Student: The target is a heavy metal transport/detoxification protein from Alphaproteobacteria: MQFHIDTMTCFGCARSVTKAIQSVDPAAVVKADPENRKIEVETSAGRADIESVLADAGYPASREAA

The starting nanobody, numbered sequentially, is: EVQLVESGGGLVQAGGSLRLSCAASGSISSSIVNRWYRQAPGKQRELVASIFRSGSTQYVDSVKGRFTISRDNAENTLYLQMNSLKPEDTAVYYCWDVRVRGGIREYWGQGTQVTVSS

This is the structural model for those sequences.
């Protein structure tokens, strides 16, 4: 699943995002692209719970246009 | 700082039921994930069940259909309902809490013994 994160602008931010997601699912695979402010997450956790942890970490995901 | 205190363990016959409780000293609604783990003698600690902030749940295959994790945010309490207990379920059961706002922090309870006799 993909997320757009406006506040993830650097490598250090991407590391913090990765650690936050892995606190929900330690087996999660996170591919971060801070240049495009995107992440790709492979996880068994639901999208809503990943969005919650991102918000708590200070890196809320943007809502994608439908 | 959060303290977690388990209760409800004990000795039960195979096929019986127990309900474990885990009382949290802080608001459990602040948790991103709550879990129950267990550790049998001479074995590694293993994940039993998870409940996420959304209310969705996950279970290890060996307990699916027998155990139910739940939480009561108003009482700051996490529960594990254990039905159809087997001798293989004998272990010390631990509750666990993780919070992320302001830094990742995990909390563990002291554990409660569950013994299932045949």

Tutor: All structures and binding effects here come from computation, not measurement.

Student: The first design changes the binder's I to D at position 32 and R to K at position 101. I32 packs against target V24, S52 and V53; R101 salt-bridges target D56. Does it at least match the starting template?

Tutor: No, it is predicted to fall short. K101 loses the salt bridge, and D32 puts negative charge near target D56. Either could hurt.

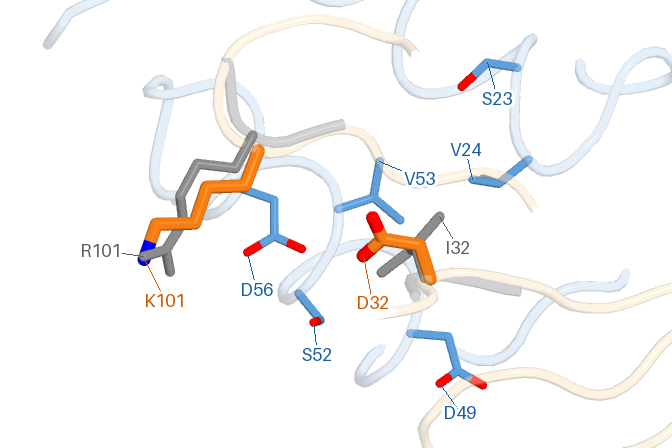
Substitutions at 32 and 101 near target V53 and D56, with old side chains gray, new ones orange and target residues blue. These views use one predicted model apiece and draw its polar contacts as dashes; some don't hold up in repeat predictions, and the text doesn't count them.

Student: Is F to G at position 52 with Q to L at position 58 favourable? F52 contacts target V24 and D49; Q58 hydrogen-bonds to target S44's backbone.

Tutor: Unfavourable, as modelled. Glycine only grazes D49 and leucine finds no stable partner, so lost packing and hydrogen bonding probably both matter.

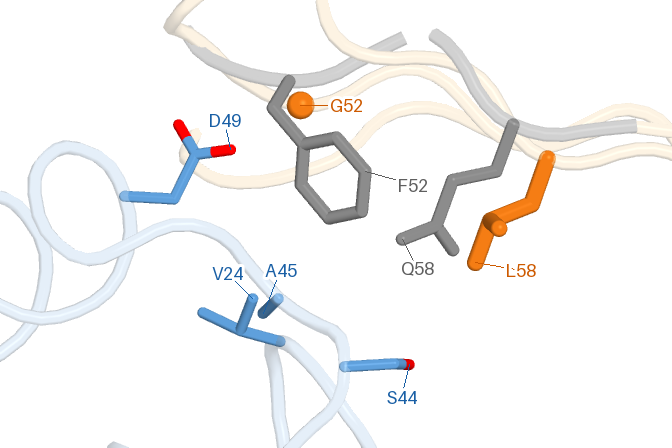
Substitutions at 52 and 58 near target V24, S44 and D49.

Student: Does F to N at position 52 with I to N at position 104 strengthen, weaken or preserve binding? I104 lies against target K19 and S23.

Tutor: Weakens it greatly, by this estimate. No reliable pose emerges, perhaps because two hydrophobic contacts turn polar.

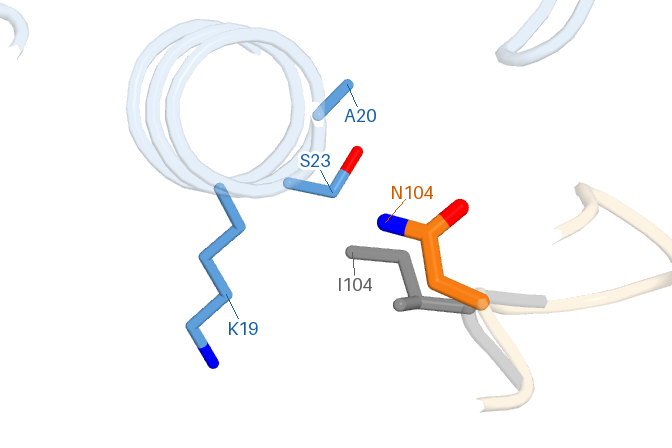
I to N at 104, overlaid on the earlier pose, near target K19 and S23.

Student: Both I32 and V33 touch target V24. Do I to L at position 32 and V to T at position 33 give a firmer hold?

Tutor: No, a much looser one is predicted, with no dependable placement. These modest changes may disturb a close fit.

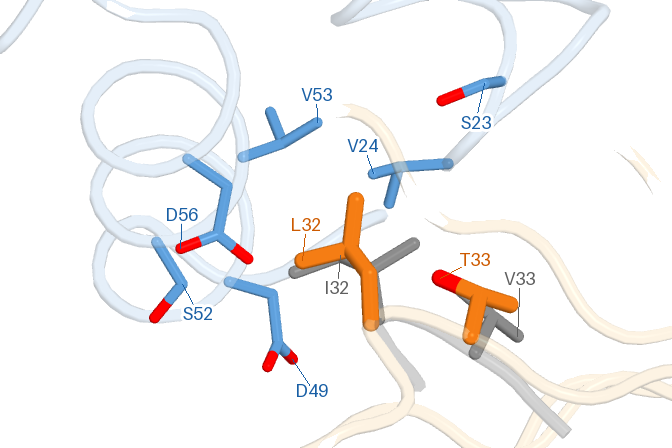
Substitutions at 32 and 33 near target V24 and V53.

Student: Do F to I at position 52 and I to Y at position 104 make a poorer binder? The originals cover target V24 and D49, and K19 and S23, respectively.

Tutor: Yes, poorer in the model. I52 keeps both partners, but Y104 keeps only K19, and binder I32 loses target V24 and S52. Hydrophobicity alone seems insufficient.

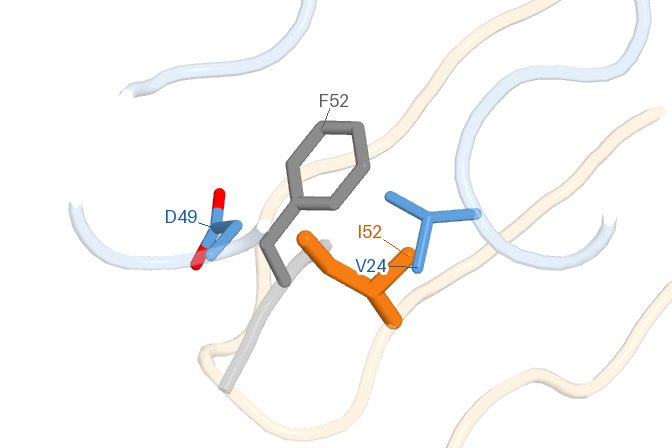
F to I at 52 near target V24 and D49.

Student: Take F to G at position 52 and R to Y at position 101, which contact target D49 and D56 respectively. Does that meet the template's standard?

Tutor: No, the prediction falls far short, with no convincing pose. Losing both a packing ring and a positive charge may be too much.

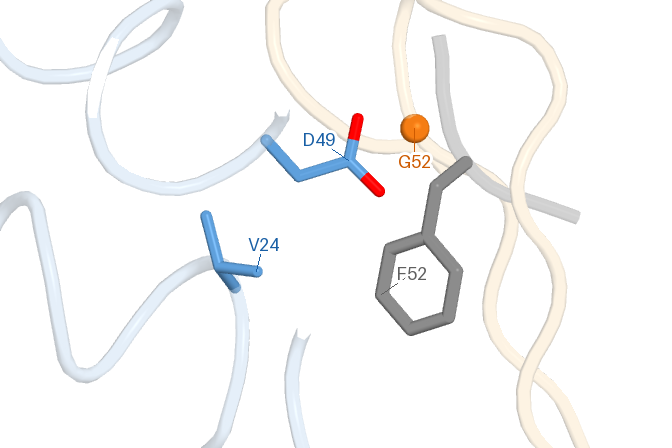
F to G at 52 near target V24 and D49.

Student: Is V to I at position 33 with F to N at position 52 favourable? Both originals rest on target V24.

Tutor: Strongly unfavourable, as computed. The placement is uncertain, as with the earlier N52 design, though I33 could contribute too.

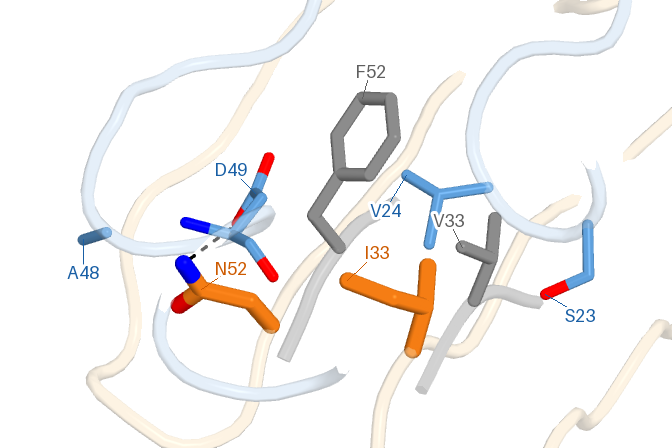
Substitutions at 33 and 52 near target V24 and D49.

Student: What is your estimate for I to M at position 32 and V to W at position 33, the pair touching target V24?

Tutor: Much weaker predicted binding, without a trustworthy pose. Tryptophan may crowd this patch, but its effect is not isolated.

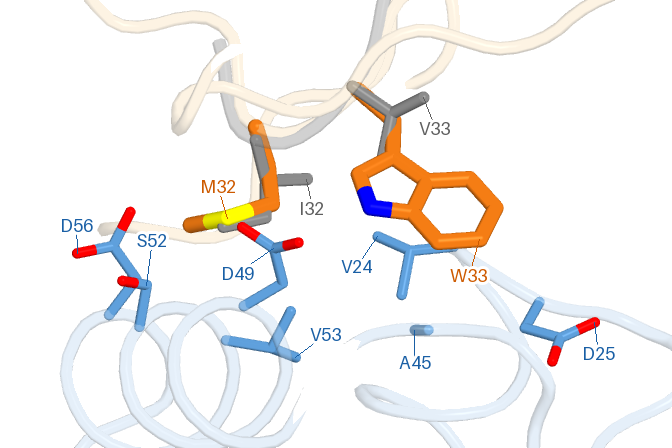
Substitutions at 32 and 33 near target V24, S52 and V53.

Student: Do F to H at position 52, beside target V24 and D49, and I to Q at position 104, beside target K19 and S23, tighten the grip?

Tutor: No, the expected grip is far looser, and the model cannot settle on a pose. Again, added polarity may spoil packing.

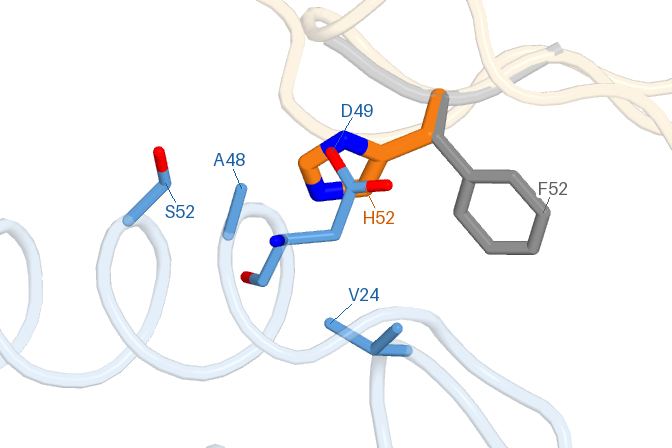
F to H at 52, overlaid on the earlier pose, near target V24 and D49.

Student: Do F to Y at position 52 and V to L at position 98 give a poorer binder? F52 meets target V24 and D49; V98 just brushes target S23.

Tutor: No, a better one is predicted, and it becomes the template. Y52 adds target A45, while L98 packs against S23 and V24. The extra coverage plausibly outweighs losses such as binder S56's hydrogen bond to target D49.

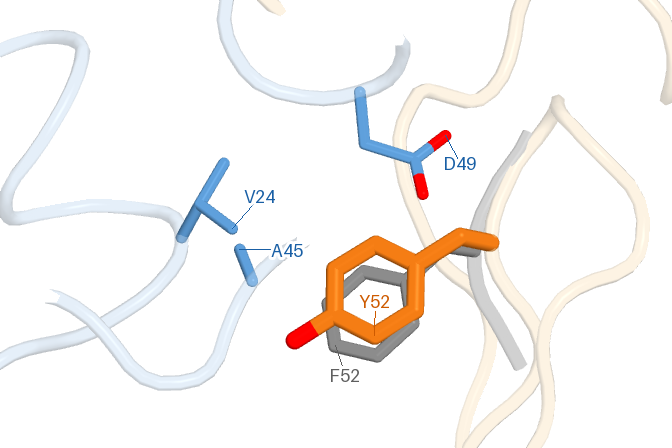
F to Y at 52 near target V24, A45 and D49.

Student: Now I to N at position 32 and L to V at position 98. I32 currently contacts target S52, V53 and D56; L98, target S23 and V24. Does this clear the bar?

Tutor: Yes, it roughly matches in the prediction, though the template stays. N32 keeps V53 and hydrogen-bonds to D56, perhaps offsetting V98's lack of contact with S23.

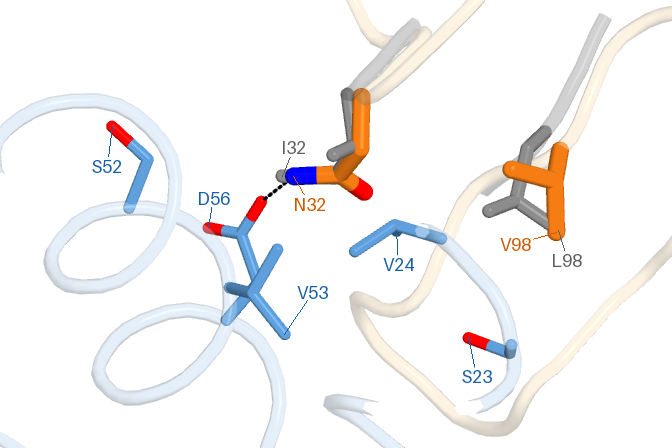
Substitutions at 32 and 98 near target S23, V53 and D56.

Student: Is G to S at position 102 with I to V at position 104 favourable? G102 skims target D56; I104 meets target K19 and S23.

Tutor: Unfavourable, by prediction. S102 has no lasting contact and V104 keeps both partners, so the contacts leave this largely unexplained.

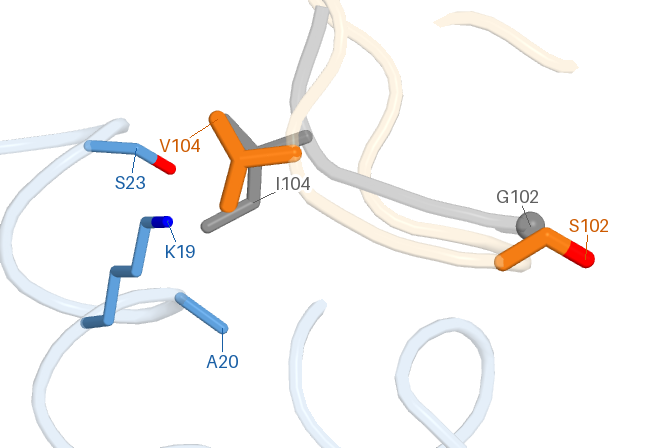
Substitutions at 102 and 104 near target K19 and S23.

Student: How do Y to F at position 52 and L to R at position 98 affect binding? Y52 touches target V24, A45 and D49; L98, target S23 and V24.

Tutor: They strengthen it, by this estimate, giving a new template. F52 retains A45 and D49. R98 packs against S23 and hydrogen-bonds to its backbone, probably thanks to arginine's reach and polar tip.

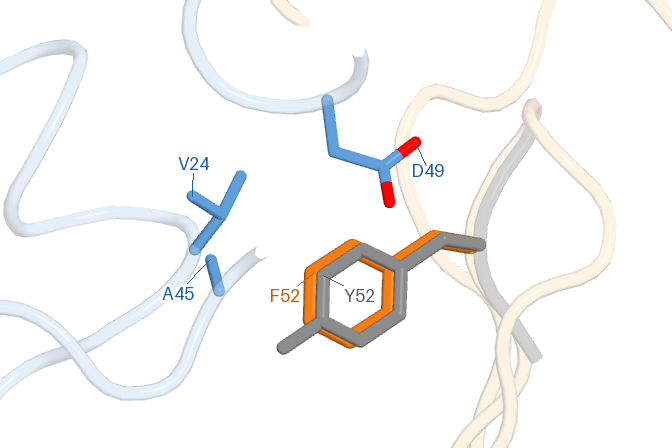
Y to F at 52 near target V24, A45 and D49.

Student: Do R to Y at position 101 and I to F at position 104 hold the target more firmly? R101 pairs with target D56; I104 covers target K19 and S23.

Tutor: No, far less firmly in the model, with no credible pose. Tyrosine cannot form the salt bridge, and both rings may fit badly.

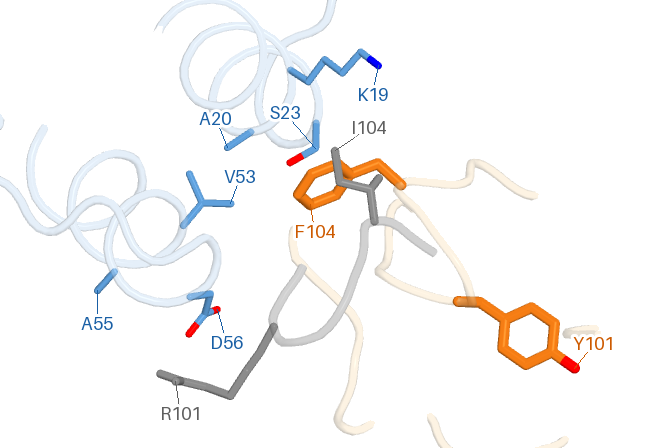
Substitutions at 101 and 104 near target K19, S23 and D56.

Student: Do Q to N at position 58 and R to K at position 101 make a poorer binder? Q58 hydrogen-bonds to target S44; R101 salt-bridges target D56.

Tutor: Yes, poorer as predicted. N58 loses S44, and K101 touches D56 without bridging. Both replacements may lack the necessary reach.

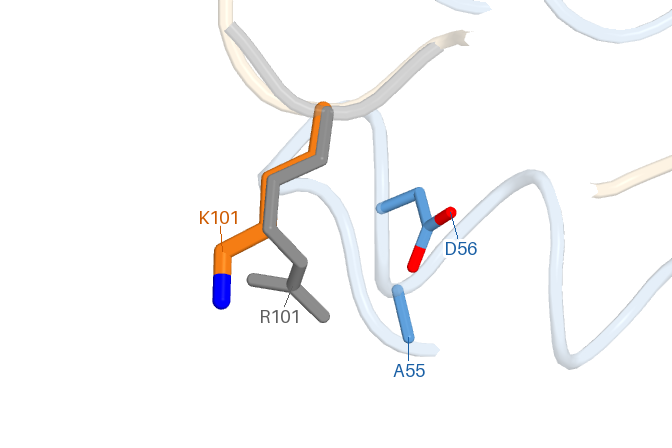
R to K at 101 near target A55 and D56.

Student: Do S to H at position 54 and V to G at position 100 at least equal the template? S54 hydrogen-bonds to target D49; V100 sits against target D56 and A57.

Tutor: No, they are predicted to fall far short. The binder shifts: H54 contacts target S44 and A45 instead, G100 hardly touches anything, and binder R53 loses its salt bridge to target D56. The originals probably anchor the pose.

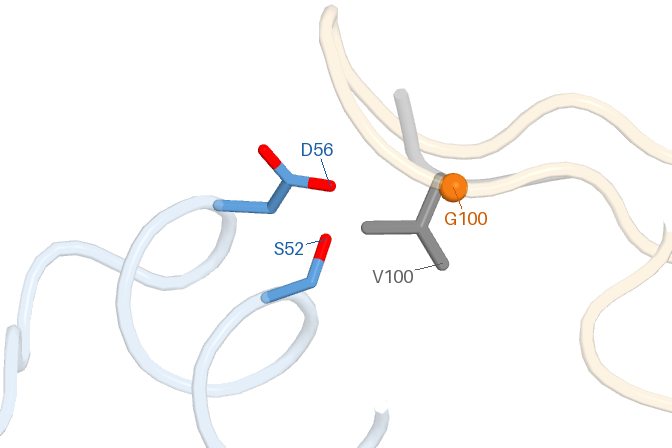
V to G at 100 near target S52 and D56, with the old binder overlaid on the new pose.

Student: Is V to H at position 100 with G to Y at position 102 favourable? V100 contacts target D56 and A57; G102 grazes target D56.

Tutor: Strongly unfavourable, as modelled, with no reliable placement. Two bulky rings may crowd the loop against the helix.

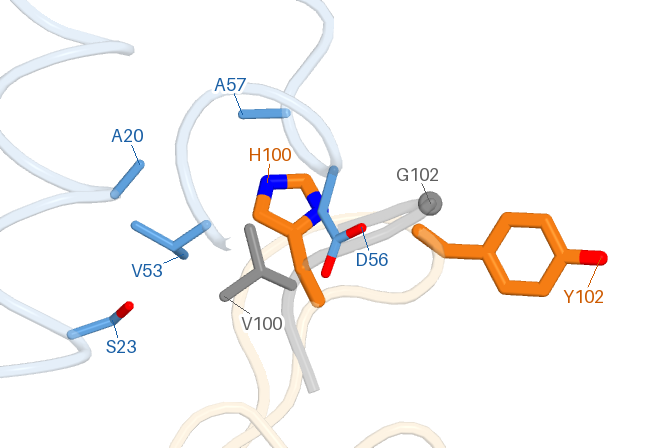
Substitutions at 100 and 102 near target D56 and A57.

Student: Which design is best overall, and what does this target want?

Tutor: The best is the current template: EVQLVESGGGLVQAGGSLRLSCAASGSISSSIVNRWYRQAPGKQRELVASIFRSGSTQYVDSVKGRFTISRDNAENTLYLQMNSLKPEDTAVYYCWDRRVRGGIREYWGQGTQVTVSS

Its only net substitution is V to R at position 98, which therefore accounts for its far better predicted binding than the start. The modelled interface is only moderately certain.

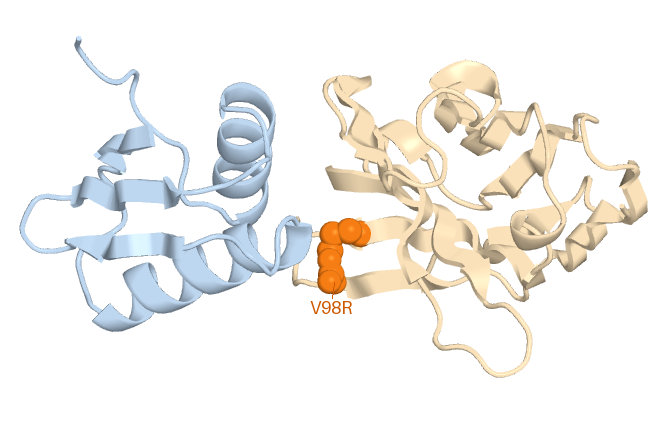
The final complex, with the target pale blue, the binder pale orange and the changed side chain as orange spheres.

Tutor: The predictions favour arginine at binder position 98, reaching target S23's backbone, and arginines at 53 and 101, pairing with target D56. They favour F or Y at 52 and a small hydrogen-bonding serine at 54, both against target D49, with Q58 reaching target S44 and R35 bonding to target V24's backbone.

Branched hydrophobic side chains supply further packing: I32 and V33 around target V24, V100 against target D56 and A57, and I104 against target K19 and S23. Asparagine at 32 appears tolerable in one combination.

The predictions discourage negative charge near target D56, replacing R101 or I104, small or strongly polar residues at 52, and bulky rings at 33, 100 or 102. These cautions rest on paired substitutions, so blame for any single one remains an inference.